Mutating a nanobody against a bacterial DUF6922 domain-containing protein

The site posed a problem of mixed chemistry. Aromatic and aliphatic side chains, mostly on helices, lay among lysines and accessible backbone groups, so a binder had to cover greasy surface while still offering partners to charged and polar atoms. The binder was a 122-residue nanobody, numbered here sequentially along its chain rather than by an antibody scheme. All structures and changes in binding were computed, not measured.

Target sequence: MKSKIPENIAPCFWSYNIEDIDLKKDKEMVITRILNYGSPERIKWLYSVYAEDDVKDVVLNPGRGKWFKKVLNFWETMLKIEIPKSKKEKAIFRLDPF

Starting nanobody: QVQLVETGGGLVQAGGSLRLSCAASGNTSNILFMGWYRQAPGKQRELVAAIASDILTRYADSVQGRFTISRDNAKNAVYLQMNSLTPEDTAVYFCNALKVKNGALPDSEYYWGQGTQVTVSS

A model of the two together, with the target as the first chain:
Amino acid sequence: MKSKIPENIAPCFWSYNIEDIDLKKDKEMVITRILNYGSPERIKWLYSVYAEDDVKDVVLNPGRGKWFKKVLNFWETMLKIEIPKSKKEKAIFRLDPF
Amino acid sequence: QVQLVETGGGLVQAGGSLRLSCAASGNTSNILFMGWYRQAPGKQRELVAAIASDILTRYADSVQGRFTISRDNAKNAVYLQMNSLTPEDTAVYFCNALKVKNGALPDSEYYWGQGTQVTVSS
């Protein structure tokens, strides 16, 4: 997990100094960002770094105000999980345009 | 911008097999997800099988072990191999695709096929 973040992944971390991101310590943030700003190639990268159980754990405990509603719905389906309604509502961006 | 055409539906005896095909055409770049949904009379449409990023698959519990989804990127097609069919599999089967725009999942659009009838007689 000590590899540099690829150029096509780096835009997902626009508010961070890329050199300071630690894929082990910052796992929750990295998974959250990639799943929210995902594309086929970004998601392939994410699963090359983390196990599916790690991804499921993050989606089941979504950070407050950190998620697009459309994205949470997609990942509930794909991961075969159900996020408790109150957690899900609190996790959605207040200004979600989607 | 993306058109989906299903083929392979029909009438089959219980215990039999069918293979559904879905061909995507038009602007097929950045398709993140392709899947099969089904809808039986009086029921809600349900996800049967899906493949995302060519690496993630998901199956409904009722079809696990009997159905297999696969994707042929060269043909822009997805397939559903359906084995050990029962009358409860009778439904209209719809192909579905999610295309990501501007390289980001929130900026995405779903496309649906017209559906193909699968009827399993006892």

In the starting model, the binder's CDR1 lay against the target's Pro40, Ile43, Phe74 and Met78. CDR2 reached from Pro40 and Tyr47 to Lys80, and CDR3 ran past Gly38, Lys70, Val71 and Phe98. Each mutant was built on the best design so far, called the reference, and compared with it.

S53I had essentially no predicted effect on binding. The binder's Ser53, in CDR2, rested against the target's Pro40 and Ile43, and isoleucine extended that contact to Lys44 and Tyr47. Neighboring Ile55, however, lost its contact with Tyr47, so the larger side chain may simply have redistributed the packing. The starting design remained the reference.

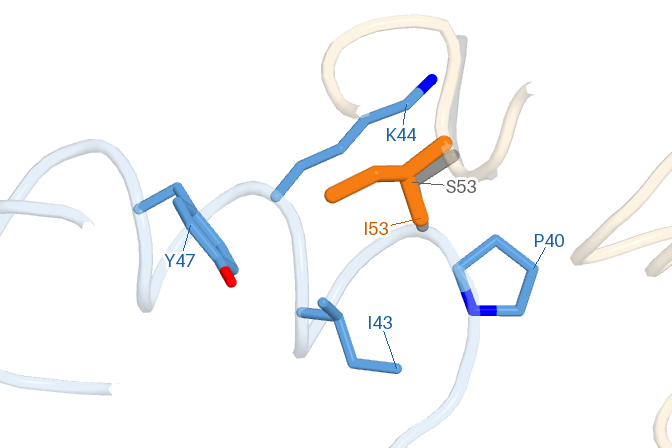
S53I beside the target's Pro40, Ile43, Lys44 and Tyr47, with the old side chain gray, the new one orange and target residues blue. Here and below, any dashes link polar atoms that lie close in one sampled model; a bond that most other predictions lack is treated as absent in the text.

The computed effect of Y110M was unfavorable. Tyr110 in CDR3 only grazed the target's Phe74, and methionine made no lasting contact. Further along the loop, Leu105 lost its packing against the target's Gly38, and Pro106 against Asn36, suggesting that the aromatic ring helped position CDR3.

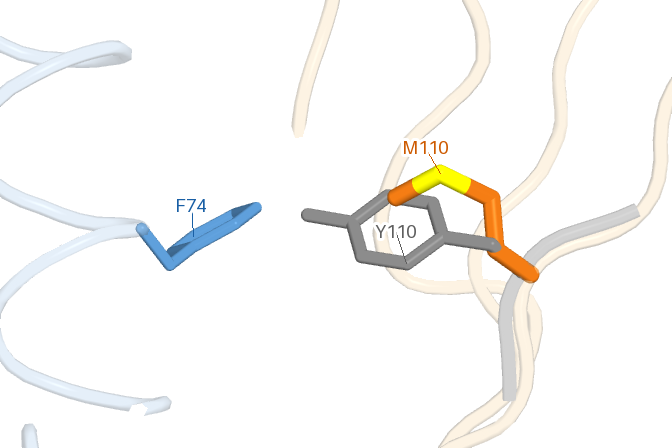
Y110M near the target's Phe74.

With A104G, the mutant was expected to surpass the reference. Ala104 in CDR3 skimmed the target's Tyr37 and Gly38, and glycine added only a brush with Asn36. The larger change was next door, where the binder's Leu105 switched its backbone hydrogen bond from Gly38 to Asn36, while Gly103 lost its bond to the target's Arg42. Glycine permits backbone angles that alanine disfavors, which may have let the loop settle more comfortably. A104G was carried forward.

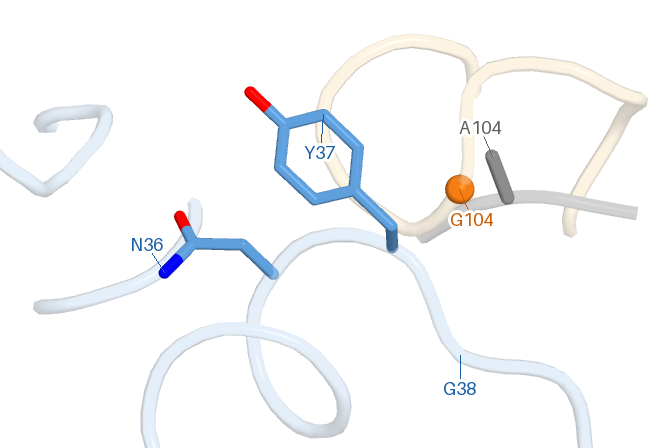
A104G beside the target's Asn36, Tyr37 and Gly38.

Introducing S29V gave looser predicted binding. Neither serine nor valine at this CDR1 position made steady contact with the target, so the contacts did not explain the result.

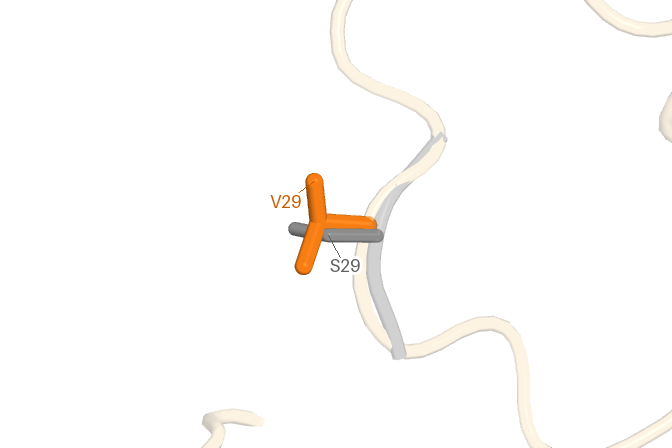
S29V, with the old binder laid onto the new pose and no target residue close enough to draw.

The pair N30E and I55V underperformed the reference in the model. In CDR1, glutamate stayed at the fringe of the target's Ser39 and Pro40, as asparagine had. In CDR2, valine kept the contacts of isoleucine with Lys44 and Tyr47, but adjacent Asp54 lost its salt bridge to the target's Lys44. That loss may have contributed, though it could not be assigned to either mutation.

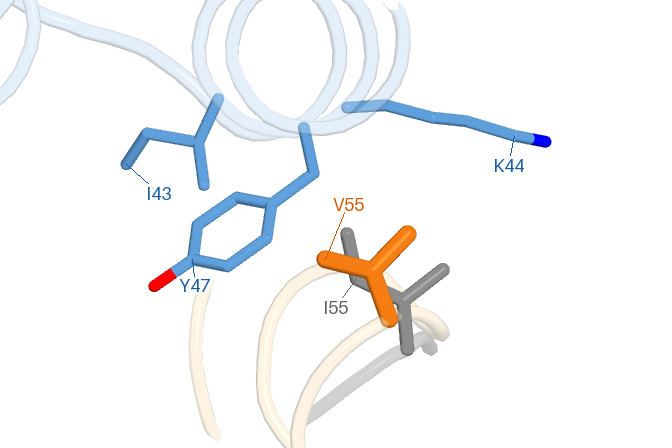
I55V beside the target's Ile43, Lys44 and Tyr47.

For S108K, the model expected binding to fall sharply. Ser108 in CDR3 had hydrogen-bonded to the target's Lys70 through both backbone and side chain. The mutant could not be placed reliably on the target, so its contacts were unknown, but a long, positive side chain next to Lys70 was a plausible source of repulsion.

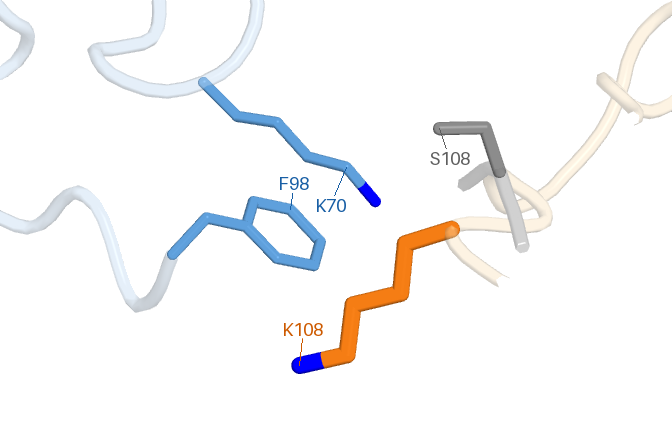
S108K laid onto the earlier design's pose, with the target's Lys70 and Phe98.

R58F was predicted to be strongly unfavorable. Arg58 in CDR2 had hydrogen-bonded to the backbone of the target's Thr77 and lain along Met78 and Lys80, despite sharing the lysine's charge. Phenylalanine cannot donate that side-chain bond. The nanobody adopted a different pose, with Phe58 against Tyr37, Gly38 and Ser39, suggesting that arginine had helped fix its orientation.

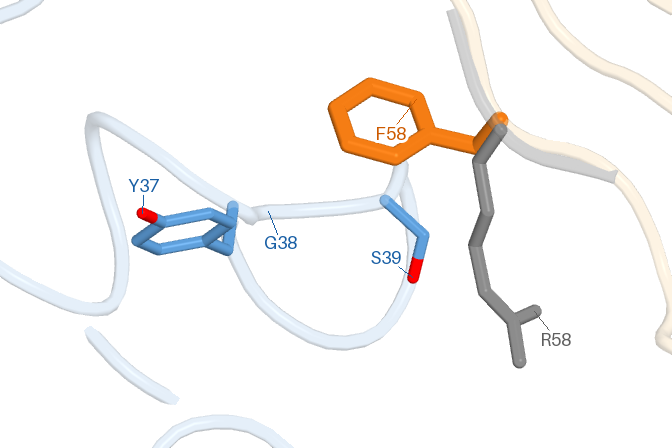
R58F near the target's Tyr37, Gly38 and Ser39, with the old binder laid onto the new pose.

The computed effect of S53Y with P106F was a large loss. In this reference, Ser53 hydrogen-bonded to the backbone of the target's Pro40 and touched Ile43; tyrosine instead lay against Pro40 and Lys44 and bonded to Glu41. In CDR3, Pro106 had nestled among the target's Phe68, Val71 and Phe98. Phenylalanine gave up Val71 while gaining Tyr37 and a backbone bond to Asn36. Bulk at either site, or the loss of proline's rigidity, could have outweighed the new contacts.

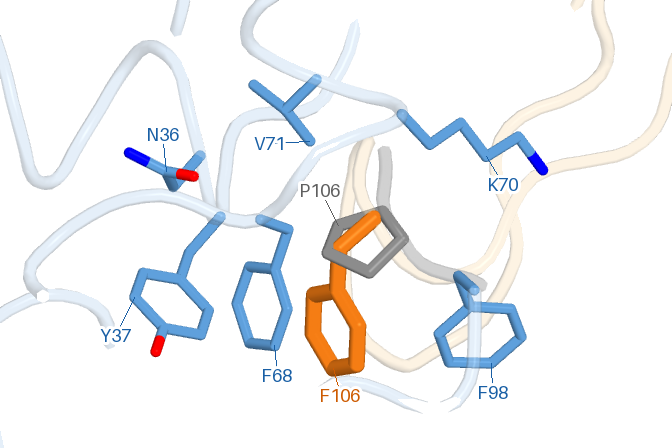
P106F among the target's Asn36, Tyr37, Phe68, Val71 and Phe98.

Given N30Y and D54E, the mutant was expected to fall far short of the reference. Tyr30 lost the asparagine's faint contact with the target, while Glu54 preserved the salt bridge to Lys44. The pose shifted, pulling the binder's Leu32 off Pro40 and Phe74, and its Phe33 off Met78. Keeping the charge pair apparently did not make up for displaced hydrophobic packing, whichever mutation caused the shift.

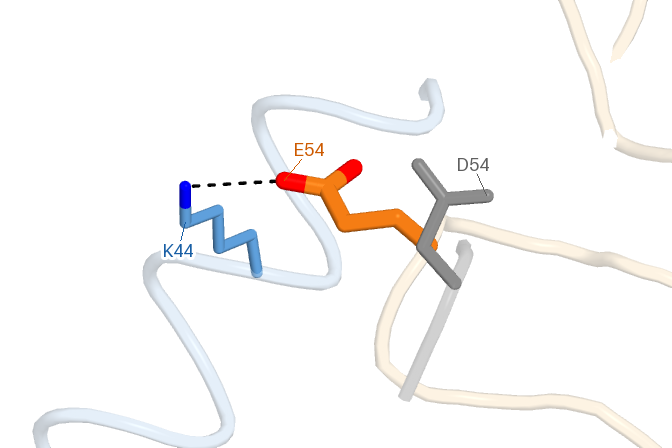
D54E beside the target's Lys44.

Introducing R58K loosened predicted binding. Lysine kept the hydrogen bond to the target's Thr77 backbone and the contact with Lys80, but no longer covered Met78. The binder's Ala52 also left Met78, and framework Asp61 lost its salt bridge to Lys80. A positive hydrogen-bond donor was thus not enough; arginine's longer reach and flat guanidinium group probably mattered too.

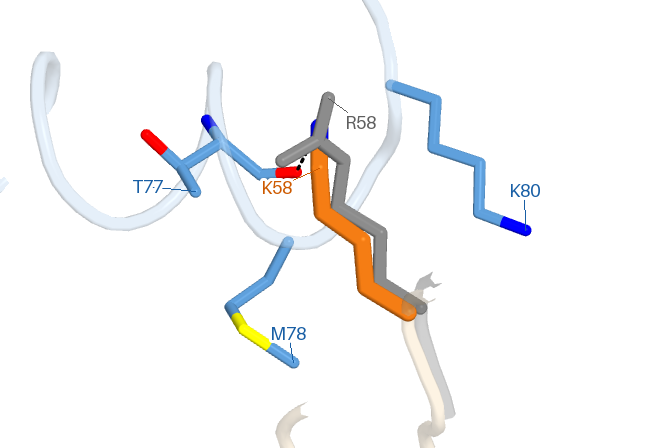
R58K beside the target's Thr77, Met78 and Lys80.

Together, F33E and D107W outperformed the reference in the model. In CDR1, Phe33 had touched the target's Phe74 and Met78, and glutamate retained only Phe74. In CDR3, Asp107 had made no steady contact, whereas tryptophan lay against the target's Tyr37 and Phe98. The binder's Leu105 returned its backbone bond from Asn36 to Gly38, Val100 reached Ser39, and Ser53 and Ser108 lost their side-chain hydrogen bonds. The new aromatic packing was an appealing explanation, but neither mutation was tested alone. Both were carried forward.

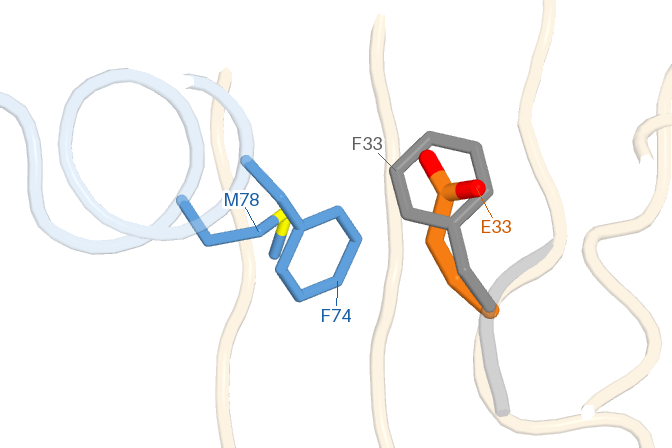
F33E beside the target's Phe74 and Met78.

For G103P with P106I, the model expected a steep fall in binding and found no dependable placement. Gly103 had only skirted the target's Tyr37 and Arg42, but Pro106 now contacted Asn36, Tyr37, Phe68, Val71 and Phe98, with its backbone bonded to Lys70. Stiffening one position while freeing the other may have distorted CDR3.

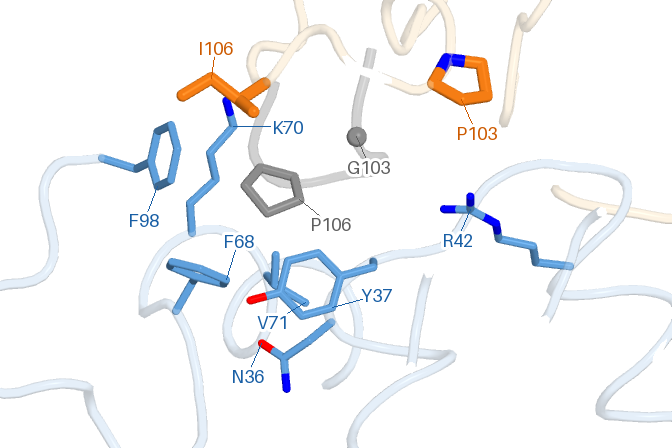
G103P and P106I laid onto the earlier design's pose, near the target's Tyr37, Arg42, Phe68, Val71 and Phe98.

A52I was favorable by prediction. Ala52 in CDR2 touched only the target's Met78, while isoleucine also reached Trp75, which the binder's Leu56 relinquished along with Leu79. Glu33 gained contact with Met78, Ile55 reached Ile43, and Ser53 recovered its bond to the Pro40 backbone. The branched side chain seemed to fill hydrophobic space that alanine had left open. This mutant became the reference.

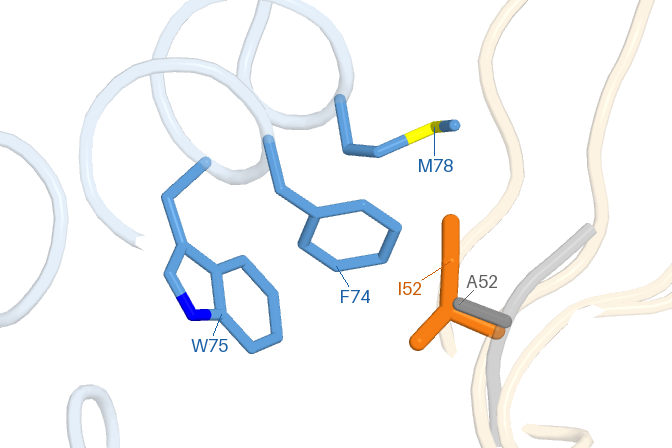
A52I beside the target's Phe74, Trp75 and Met78.

On this reference, the computed effect of N30E with I55V was about null. Glu30 pressed more firmly on the target's Pro40 than asparagine had, and Val55 kept Tyr47 while exchanging Ile43 for Lys44. The Asp54 salt bridge disappeared again, but the binder's Leu56 traded Tyr47 for Met78 and Leu79, and the added packing may have compensated. The pair's earlier cost therefore depended on its background. It was not kept.

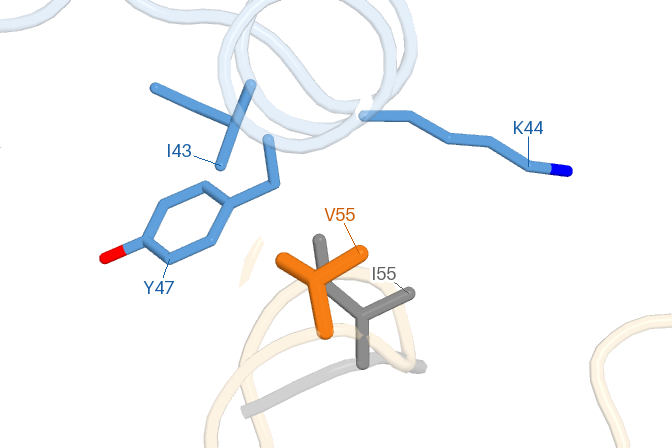
I55V with the target's Ile43, Lys44 and Tyr47.

With W107V, the mutant was expected to fall short of the reference. Valine still touched the target's Phe98 but missed Tyr37, whereas tryptophan had spanned both. This single change supported a role for the broad ring, since a small hydrophobic side chain did not replace it.

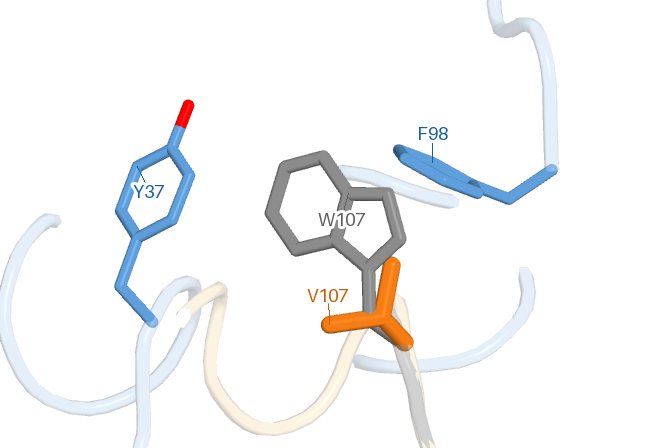
W107V beside the target's Tyr37 and Phe98.

Introducing I52L weakened predicted binding. Leucine kept the target's Trp75 and Met78 and even added Phe74, but the binder's Ser53 lost its hold on Pro40 and Ile43, and Asp54 lost its salt bridge to Lys44. The two side chains are isomers, so shape was the likely cause: branching further from the backbone may have nudged the neighboring CDR2 residues out of place.

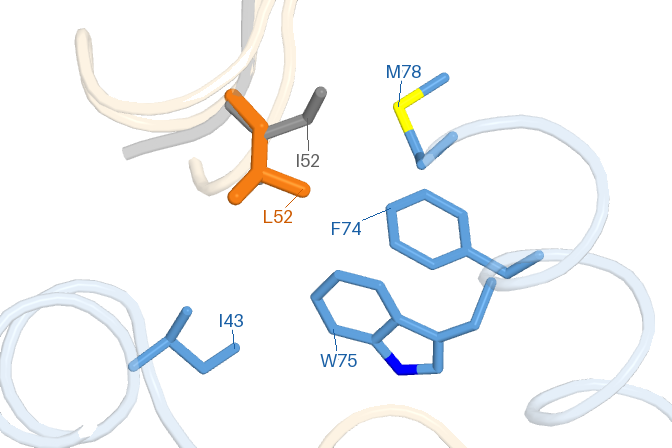
I52L among the target's Ile43, Phe74, Trp75 and Met78.

S29V with S53T underperformed the reference in the model. Position 29 again stayed clear of the target. Thr53 touched Pro40 but, despite its hydroxyl, lacked serine's hydrogen bond and its contact with Ile43, and the binder's Leu105 lost its backbone bond to Gly38. Because S29V alone had been unfavorable earlier, the decline could not be pinned on threonine.

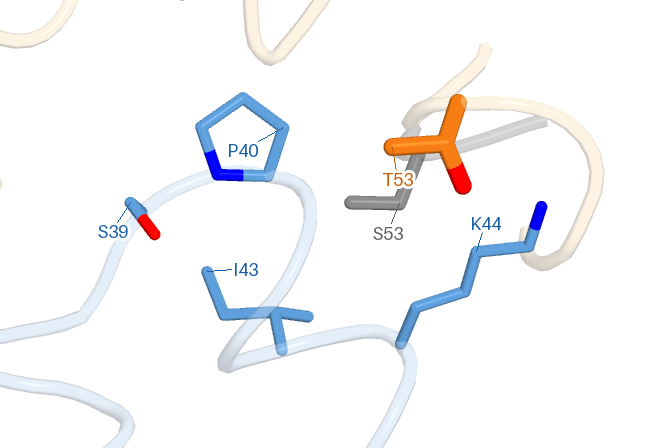
S53T near the target's Ser39, Pro40, Ile43 and Lys44.

For L56P with L98W, the model expected binding to fall greatly. Leu56 in CDR2 had rested on the target's Tyr47, and proline made no steady contact, while nearby Ser53 came away from Pro40 and Ile43. In CDR3, Trp98 touched only the target's Phe74, as leucine had. Proline may have bent CDR2, or tryptophan may have crowded the interface; their effects were not separated.

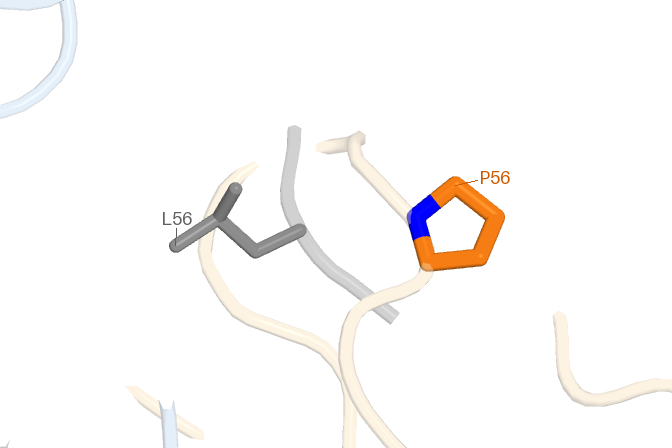
L56P, with the old binder laid onto the new pose and no target residue close enough to draw.

The best design overall carried F33E, A52I, A104G and D107W. It was predicted to bind far better than the starting nanobody, with a confidently modelled interface.

Final nanobody: QVQLVETGGGLVQAGGSLRLSCAASGNTSNILEMGWYRQAPGKQRELVAAIISDILTRYADSVQGRFTISRDNAKNAVYLQMNSLTPEDTAVYFCNALKVKNGGLPWSEYYWGQGTQVTVSS

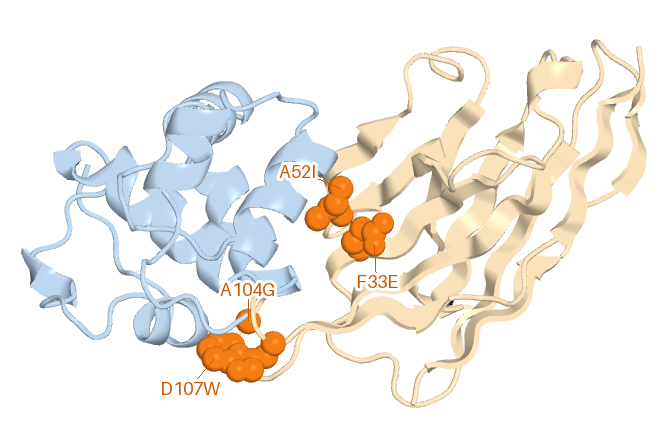
The final complex, with the target pale blue, the binder pale orange and the side chains that differ from the start as orange spheres.

For this target, the predictions favored well-fitted hydrophobic contact over the helical patch of Phe74, Trp75 and Met78. The binder's Leu32, Leu98 and Leu105 covered Phe74, and position 52 did better with isoleucine than with alanine or leucine. Glu33 was accommodated there, but its own contribution remained unknown. Ile55 and Leu56 extended the packing to the target's Tyr47. In CDR3, the predictions favored glycine at 104, a broad aromatic at 107 spanning the target's Tyr37 and Phe98, and retention of Tyr110. Proline looked the safest choice at 106, although it was only ever replaced alongside another mutation.

Among polar contacts, the predictions favored arginine at 58, bonded to the target's Thr77 backbone, with Asp61 pairing with Lys80. Ser53 and Asp54 served Pro40 and Lys44, though isoleucine was tolerated at 53 and the salt bridge was not always essential. The models argued against lysine at 108 beside the target's Lys70, valine at 29 and, less certainly because they came in pairs, new loop prolines or bulky aromatics at 30, 53, 98 and 106. An added contact was no guarantee of better predicted binding, particularly when neighboring residues lost theirs.